# Substitutions in a nanobody against aminoglycoside 3-N-acetyltransferase I

The starting design is a 117-residue nanobody (VHH) with no reliably predicted position on its target, aminoglycoside 3-N-acetyltransferase I from Dinghuibacter silviterrae. Every structure and effect described here comes from computation, and none is measured.

Target sequence: MLSARDLSMFSDLLEVLAEAFGGPFGGSTGSAALLGKPHFLAVVALDGLRVVGGLTSYMLESYTSSRPLLYVYDLAVASAYRRQGIGTGLIRFITAYGRENGFEEIFVQAHRADSYALDFYRRAGATSEEDVVQFSFSL

Starting nanobody: DVQLVESGGGVVQPGGSLRLSCVASGYISGIDVMGWYRQAPGKEREKVAHIFFNGFITYADSAKGRFTISRDESKNTVYLQMNSLRPEDTAAYYCRAFDVVTLTTYWGQGTLVTVSS

The two are predicted to dock like this:
Amino acid sequence: MLSARDLSMFSDLLEVLAEAFGGPFGGSTGSAALLGKPHFLAVVALDGLRVVGGLTSYMLESYTSSRPLLYVYDLAVASAYRRQGIGTGLIRFITAYGRENGFEEIFVQAHRADSYALDFYRRAGATSEEDVVQFSFSL
Amino acid sequence: DVQLVESGGGVVQPGGSLRLSCVASGYISGIDVMGWYRQAPGKEREKVAHIFFNGFITYADSAKGRFTISRDESKNTVYLQMNSLRPEDTAAYYCRAFDVVTLTTYWGQGTLVTVSS
């Protein structure tokens, strides 16, 4: 779990995410400011001092429950470190964190065509909600 | 070794106010979630409020609008300001510290709050 002062590790995480999801993430002051926001959480997996994976997430307050939700936005493991249980370890960490701190649910989205991600989340113990369609409005 | 010492409990009349304090000692400063829980006689211990290392705050429904959690990191102290107290707020109040790195929970000994006329 990173604090606002962990900017170099956060930059390293952004590089892992950029590799995994294609395209550069900005290393701007906007990225640094986000790490200081109370609703944003970043978790890194380390090999020594090297960031080898991680996740980004958002705490969502609910107006129907006193228990917040935890939205995992991106999760990735560096390509050289895959298939070593790091992704499973990240999920186990964030679920224990959420359980111990009164979160109602952790949720994550994956593209239907991303069979690797779907298989990963199912093996990690997630259940899918397939009756919901995501819509967007271009602005 | 982490130790939590609560203070500020006592007897107040309905509508009164109390401020609870929890001083942490031996706690290695890091990433944590601090909070207050309470247990009335014959009831299960329940969450009152959490304050996270990044400033995020959550309240139980029973506490919203009346109680305020805060912390002073320079004194390793977490506070619970309790206003508009009701007889149903009568309970032992416990400080809780959760170390995010070790996933370990620590409890204080509790401080008694009694709301009666």

Residues are numbered sequentially along each chain, without an antibody numbering scheme. All substitutions are in the nanobody, whose three binding loops are CDR1, CDR2 and CDR3. Each design is built on and compared with the template, meaning the best design so far.

1. How is predicted binding affected by p.Arg96Met and p.Phe98Thr? Negatively. The CDR3 loop gives up a positive charge and an aromatic ring. Neither this design nor the template has a dependable pose, so no particular contact explains the decline.

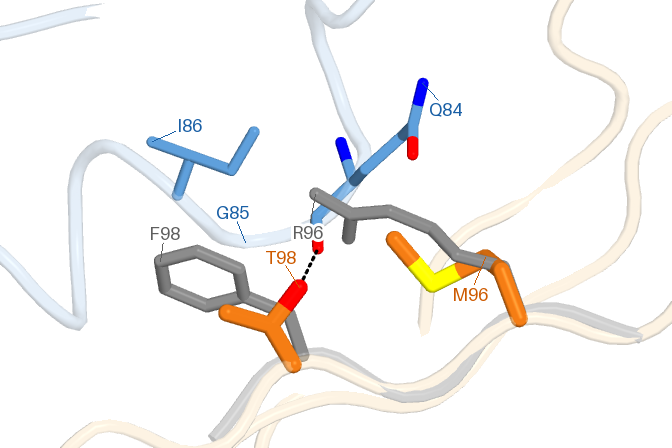
p.Arg96Met and p.Phe98Thr near target Gln84, Gly85 and Ile86, with the old binder laid onto the new pose, old side chains gray, new ones orange and target residues blue. The close-ups each come from a single predicted structure, whose polar contacts are dashed; a bond that most other predictions lack is treated as absent in the text.

2. If p.Ile57Leu, p.Arg96Trp and p.Thr105Val go into the binder, is the modelled complex more or less stable? Less stable. The first substitution reshapes a CDR2 side chain, and the other two make CDR3 more hydrophobic. The added nonpolar surface brings no settled position on the target.

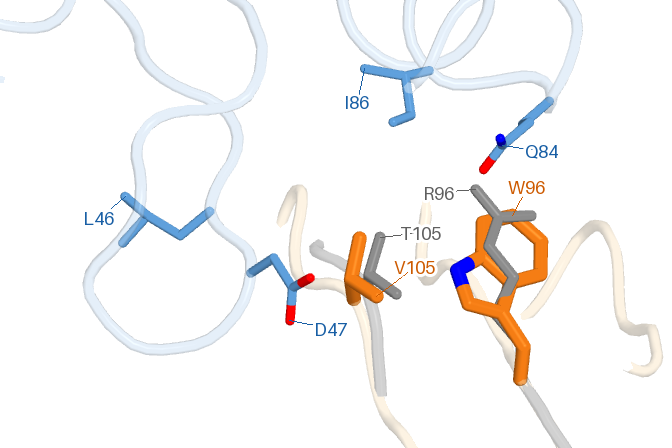
p.Arg96Trp and p.Thr105Val near target Leu46, Asp47, Gln84 and Ile86, with the old binder laid onto the new pose.

3. Do p.Ile31Phe, p.Phe56Trp and p.Tyr59Thr make the nanobody less effective at binding in the prediction? Yes, less effective. CDR1 gains a ring, while CDR2 has one ring enlarged and another removed. Placement remains uncertain, and the three effects cannot be separated.

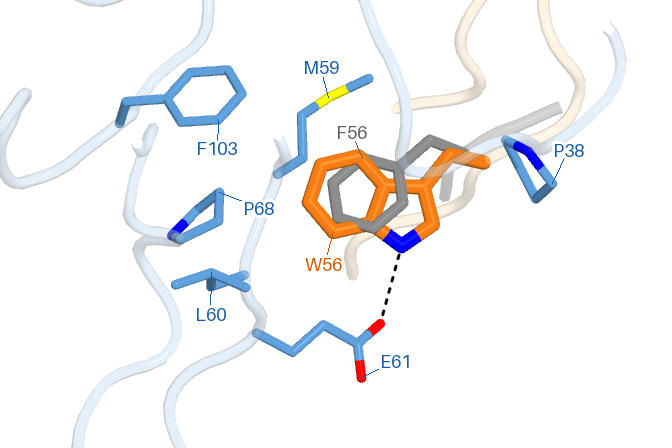
p.Phe56Trp with target Pro38, Met59, Glu61 and Pro68.

4. Is the design with p.Phe52Leu, p.Asn54Met and p.Phe98Thr expected to bind worse than the template? Yes, worse. It removes a ring from both CDR2 and CDR3 and replaces a polar CDR2 amide with a flexible, nonpolar chain. There are still no trustworthy contacts to interpret, and the starting design remains the template.

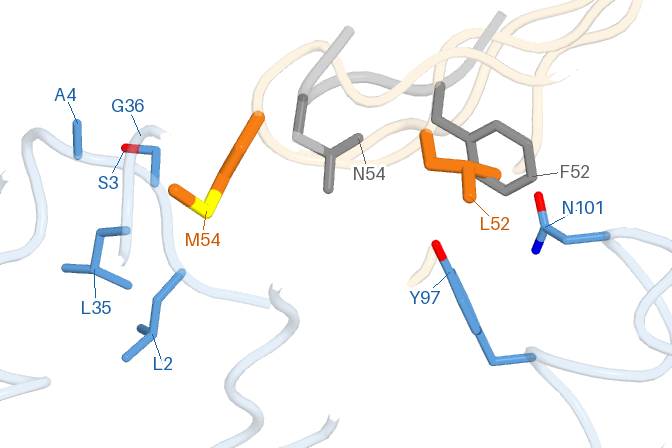
p.Phe52Leu and p.Asn54Met with target Leu2, Leu35, Tyr97 and Asn101.

5. What do p.Ile28Thr and p.Tyr59Thr do to predicted binding? They improve it, and this design becomes the template. The nanobody now has a defined pose, with CDR2 against the target's N-terminus and the region around Pro38, and CDR3 along the helix bearing Tyr97, Glu100 and Asn101. Yet binder Thr28 in CDR1 makes no lasting contact, and binder Thr59 in CDR2 only grazes target Ser66. The benefit may be indirect, perhaps through loop shape, and neither substitution can be credited alone.

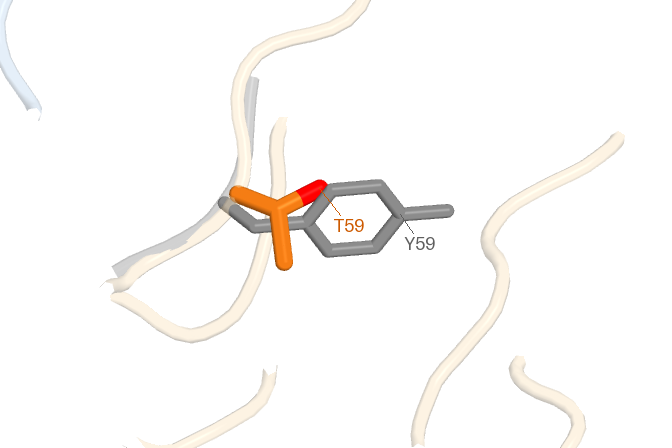
p.Tyr59Thr, with no target residue close enough to be drawn.

6. With p.Phe53Leu, p.Arg96Asn and p.Phe98Tyr, is the computed complex more or less stable? Much less stable. In the template, binder Phe53 in CDR2 rests on target Met1 and Leu41. Binder Arg96 hydrogen-bonds to target Asn101 and the backbone of Glu100, while binder Phe98 lies against those two residues and Tyr97. Asparagine probably lacks arginine's reach, but any of the three substitutions could contribute to the loss of a defined pose.

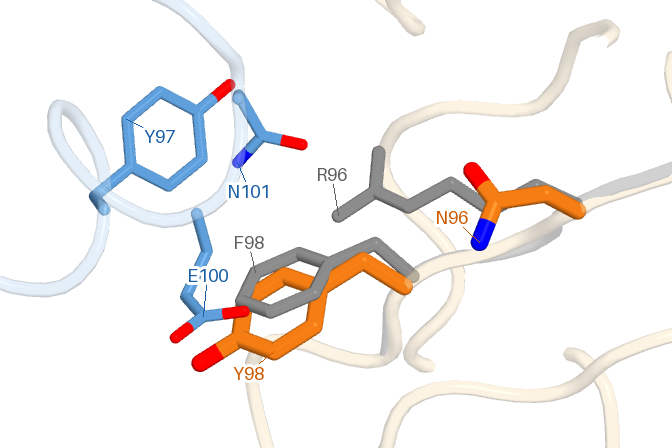
p.Arg96Asn and p.Phe98Tyr overlaid on the template's pose, with target Tyr97, Glu100 and Asn101.

7. Do p.Phe53Tyr, p.Arg96Ser and p.Phe98Pro leave the nanobody a less effective binder in the model? Yes, far less effective. The same three positions change, and the pose again becomes uncertain. Position 53 keeps a ring, but serine is too short to reproduce arginine's bonds, and proline removes a flat packing surface while constraining the CDR3 backbone. Losing hold of the target helix is a plausible cause.

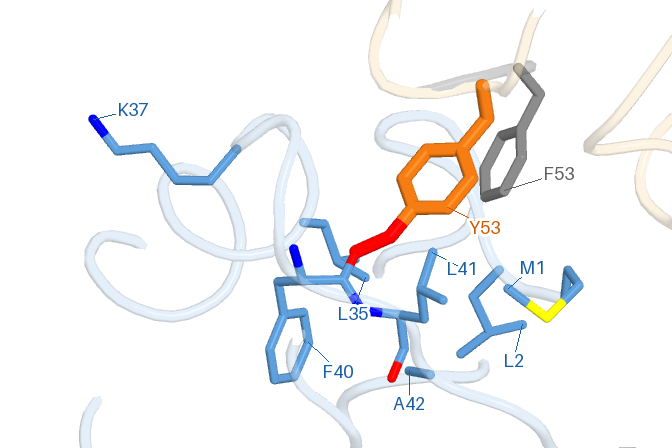
p.Phe53Tyr with target Met1, Leu2, Phe40 and Leu41.

8. Is the p.Phe52Leu design predicted to bind worse than the template? Yes, much worse. Binder Phe52 in CDR2 packs against target Tyr97, Asn101 and Phe103, where the helix gives way to a loop. Leucine is hydrophobic too, but with it the nanobody has no reliable placement. Since this is the only substitution, it suggests that the site needs a broad, flat ring beside the target's two aromatic residues.

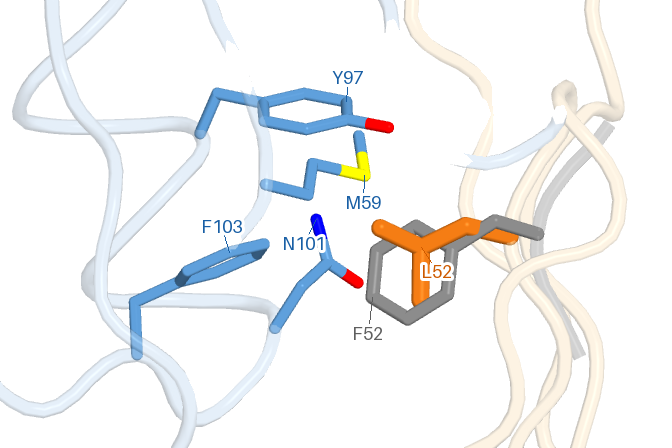
p.Phe52Leu overlaid on the template's pose, with target Met59, Tyr97, Asn101 and Phe103.

9. How does predicted binding respond to p.Phe52Met and p.Ile57Asn? Very negatively, and the defined pose is lost. Binder Ile57 only brushes target Glu61 in the template, so the Phe52 ring is the likelier loss. Methionine's flexible chain may be no better than leucine at covering target Tyr97 and Phe103, although the second substitution prevents a firm conclusion.

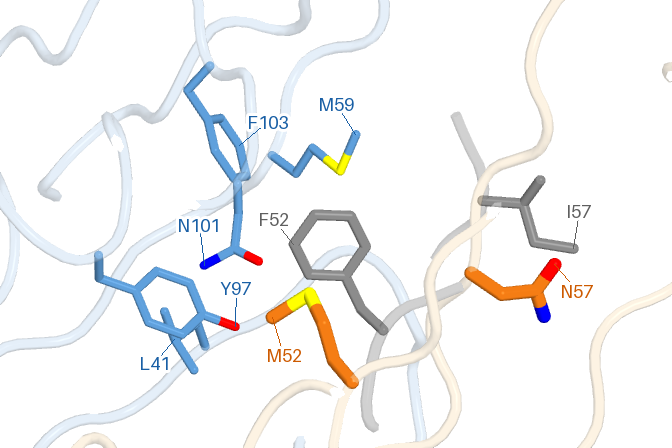
p.Phe52Met and p.Ile57Asn with target Met59, Tyr97, Asn101 and Phe103.

10. If p.Arg96Thr and p.Phe98Thr enter the binder, is the complex expected to be more or less stable? Much less stable. Two short side chains replace the arginine that bonds to target Glu100 and Asn101 and the ring that packs beside it, and no convincing pose remains. With CDR2 unchanged, the result shows that this CDR3 pair matters, without revealing each residue's share.

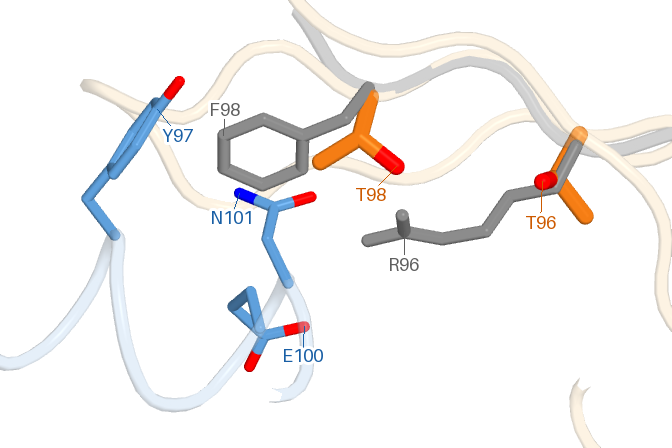
p.Arg96Thr and p.Phe98Thr overlaid on the template's pose, with target Tyr97, Glu100 and Asn101.

11. Do p.Val33Ile and p.Phe56Pro make the nanobody less effective at binding, as modelled? Yes, far less effective. In the template, binder Val33 in CDR1 touches target Asn101, and binder Phe56 in CDR2 spans target Pro38, Met59, Glu61 and Pro68. Isoleucine may crowd the first site, while proline offers little to fill the second and may distort the loop. Either could explain why the placement becomes unreliable.

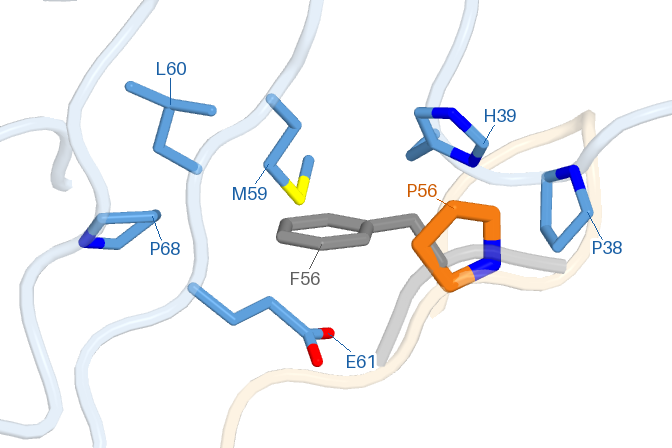
p.Phe56Pro with target Pro38, His39, Met59, Glu61 and Pro68.

12. Is the p.Asn54Thr design a worse predicted binder than the template? No, it is better, and it becomes the new template. Binder Asn54 in CDR2 hydrogen-bonds to the backbone of target Pro38 and Phe40. Threonine keeps only the bond to Pro38 and still packs against that residue. Elsewhere, binder Phe56 gains contact with target His39, and binder Val100 leaves target Met1. The compact, branched threonine may seat CDR2 more snugly, which would outweigh the lost hydrogen bond.

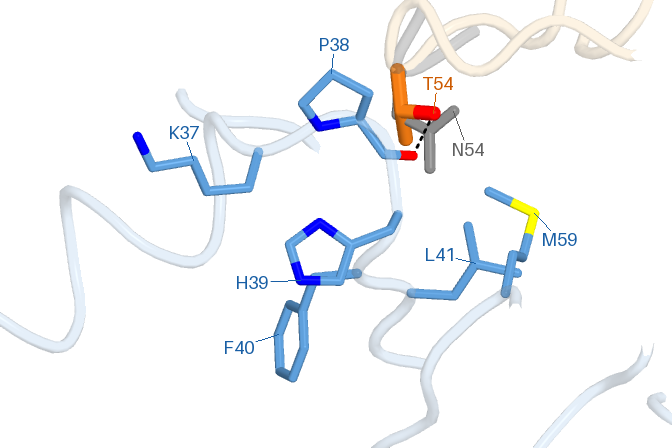
p.Asn54Thr with target Lys37, Pro38, His39 and Phe40.

13. How is computed binding affected by p.Gly55Ile, p.Phe56Val and p.Leu103Val? Very negatively, with no dependable pose left. In the template, binder Gly55 just reaches target Pro38, Phe56 fills the neighbouring patch, and Leu103 in CDR3 rests on target Phe93. Both valines shorten packing side chains, and isoleucine may strain a CDR2 turn that suits glycine. The harm cannot be assigned to any one of them.

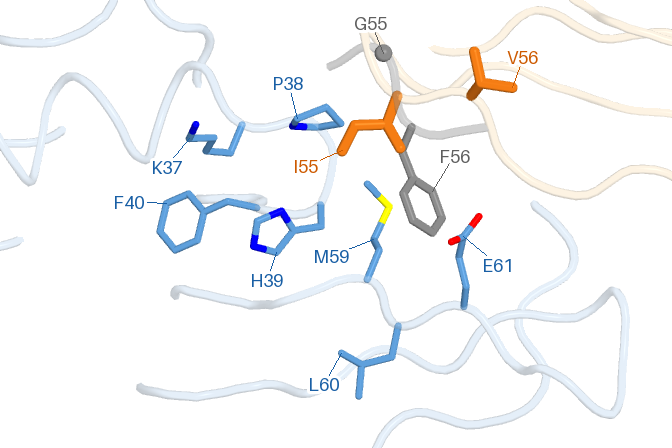
p.Gly55Ile and p.Phe56Val overlaid on the template's pose, with target Pro38, His39, Met59 and Glu61.

14. With p.Phe98Trp in the binder, is the predicted complex more or less stable? Less stable. Tryptophan packs against the same target residues as phenylalanine: Tyr97, Glu100 and Asn101. The contacts therefore do not explain the decline, though the larger ring may fit this stretch of helix less comfortably.

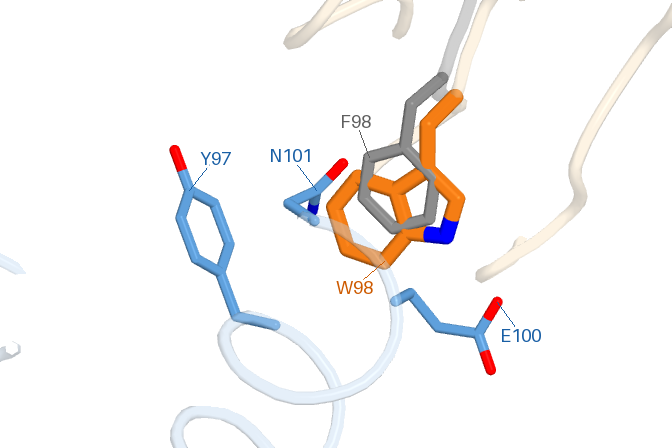
p.Phe98Trp with target Tyr97, Glu100 and Asn101.

15. Does p.Phe53Met render the nanobody less effective at binding in the prediction? No, it is about equally effective, and the template is kept. Binder Phe53 packs against target Ser3 and Leu41 in this template, whereas methionine makes no consistent contact. That packing appears to contribute little, in contrast to the ring next door at position 52.

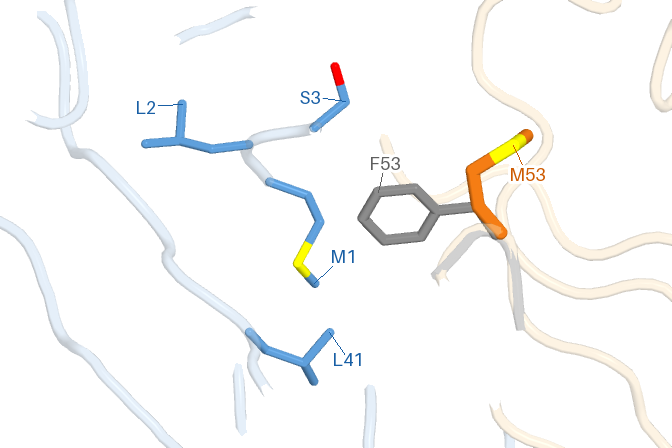
p.Phe53Met with target Met1, Leu2, Ser3 and Leu41.

16. Is the design with p.Gly30Ser, p.Asp32Asn and p.Thr59Tyr expected to bind worse than the template? No, it is better, and all three substitutions are carried forward. In CDR1, binder position 30 has no stable contact before or after, and Asn32 hydrogen-bonds to and packs against target Tyr97 just as aspartate does. Binder Tyr59, the starting residue restored, only skims target Ser66, so threonine is not required there. Removing a charge or stiffening CDR1 might help, but these unchanged contacts do not identify the cause.

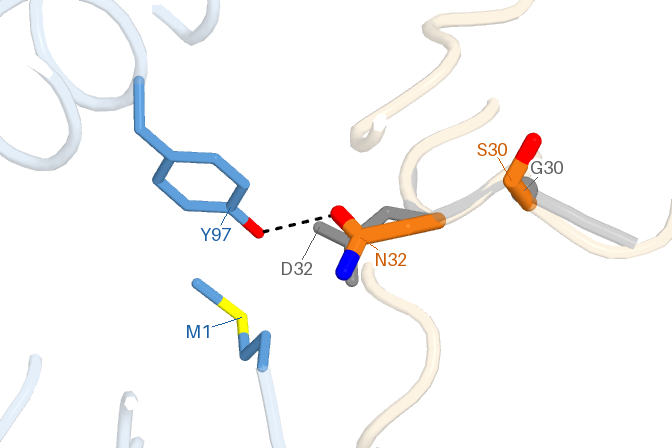
p.Gly30Ser and p.Asp32Asn with target Met1 and Tyr97.

17. What does p.Phe56Leu do to predicted binding? It weakens it greatly. Binder Phe56 covers target Pro38, His39, Met59, Glu61 and Pro68, and replacing it with leucine is enough to lose the defined pose. A smaller aliphatic side chain probably cannot span this patch, which also fits the proline and valine designs. Extra size is no sure remedy, since the tryptophan design, with its other substitutions, also does worse than its template.

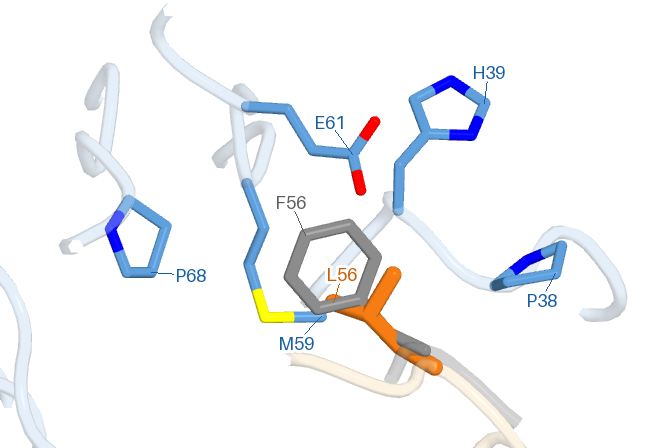
p.Phe56Leu overlaid on the template's pose, with target Pro38, His39, Met59, Glu61 and Pro68.

18. If p.Asn32Asp, p.Thr58Val and p.Arg96Gln go in, is the modelled complex more or less stable? Much less stable, and its arrangement becomes uncertain. In the template, binder Asn32 bonds to target Tyr97, Thr58 in CDR2 packs against target Pro68, and Arg96 bonds to the end of the helix. Earlier templates hold a pose with Asp32, and valine resembles threonine in shape. The shorter, uncharged glutamine at 96 is thus the leading suspect, though it is not tested alone.

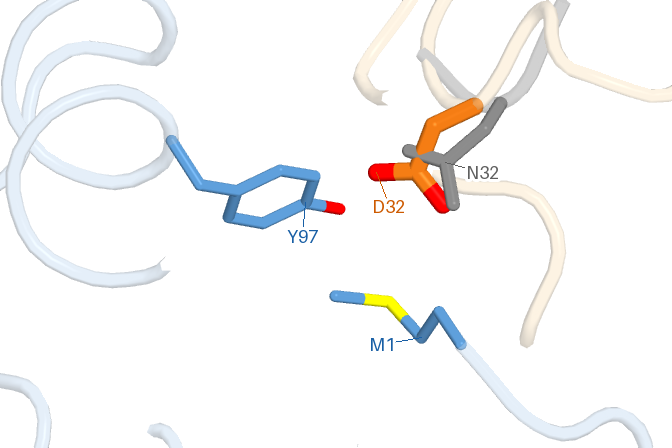
p.Asn32Asp overlaid on the template's pose, with target Met1 and Tyr97.

The best design overall is design 16, which differs from the start by p.Ile28Thr, p.Gly30Ser, p.Asp32Asn and p.Asn54Thr. It is predicted to bind far better than the starting nanobody, with moderate confidence in the interface.

Final nanobody: DVQLVESGGGVVQPGGSLRLSCVASGYTSSINVMGWYRQAPGKEREKVAHIFFTGFITYADSAKGRFTISRDESKNTVYLQMNSLRPEDTAAYYCRAFDVVTLTTYWGQGTLVTVSS

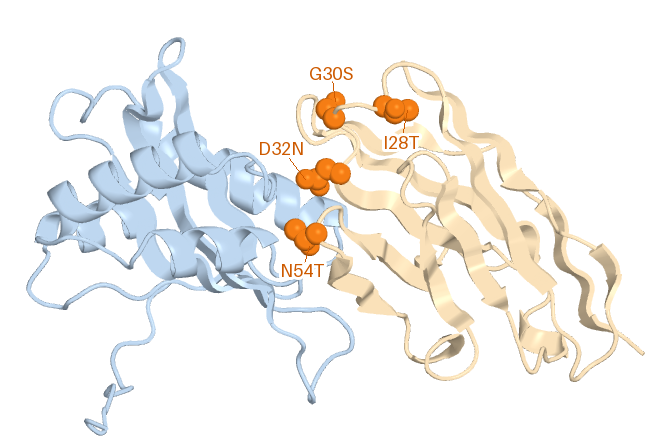
The whole final complex, with the target pale blue, the binder pale orange and side chains that differ from the start as orange spheres.

For this target, the predictions favor a binder that holds two neighbouring patches. At the helix bearing target Tyr97 and Asn101, they favor phenylalanine at binder positions 52 and 98, with Phe52 also reaching target Met59 and Phe103. They also favor a long hydrogen-bond donor, arginine, at 96: every design replacing it does worse, though always alongside other substitutions. Binder Asn32, Val33, His50, Val100 and Leu103 complete this face, the last two lying against target Phe93.

At the patch around target Pro38, the predictions favor phenylalanine at binder position 56 and a small polar threonine at 54 that bonds to the target backbone. Binder position 53 is more tolerant, accepting methionine with little change.

The clearest things to avoid are leucine in place of the rings at 52 and 56, tryptophan at 98, and shortening 96 and 98 together. In these models, side-chain shape appears to count for more than simply adding hydrophobic bulk or hydrogen bonds.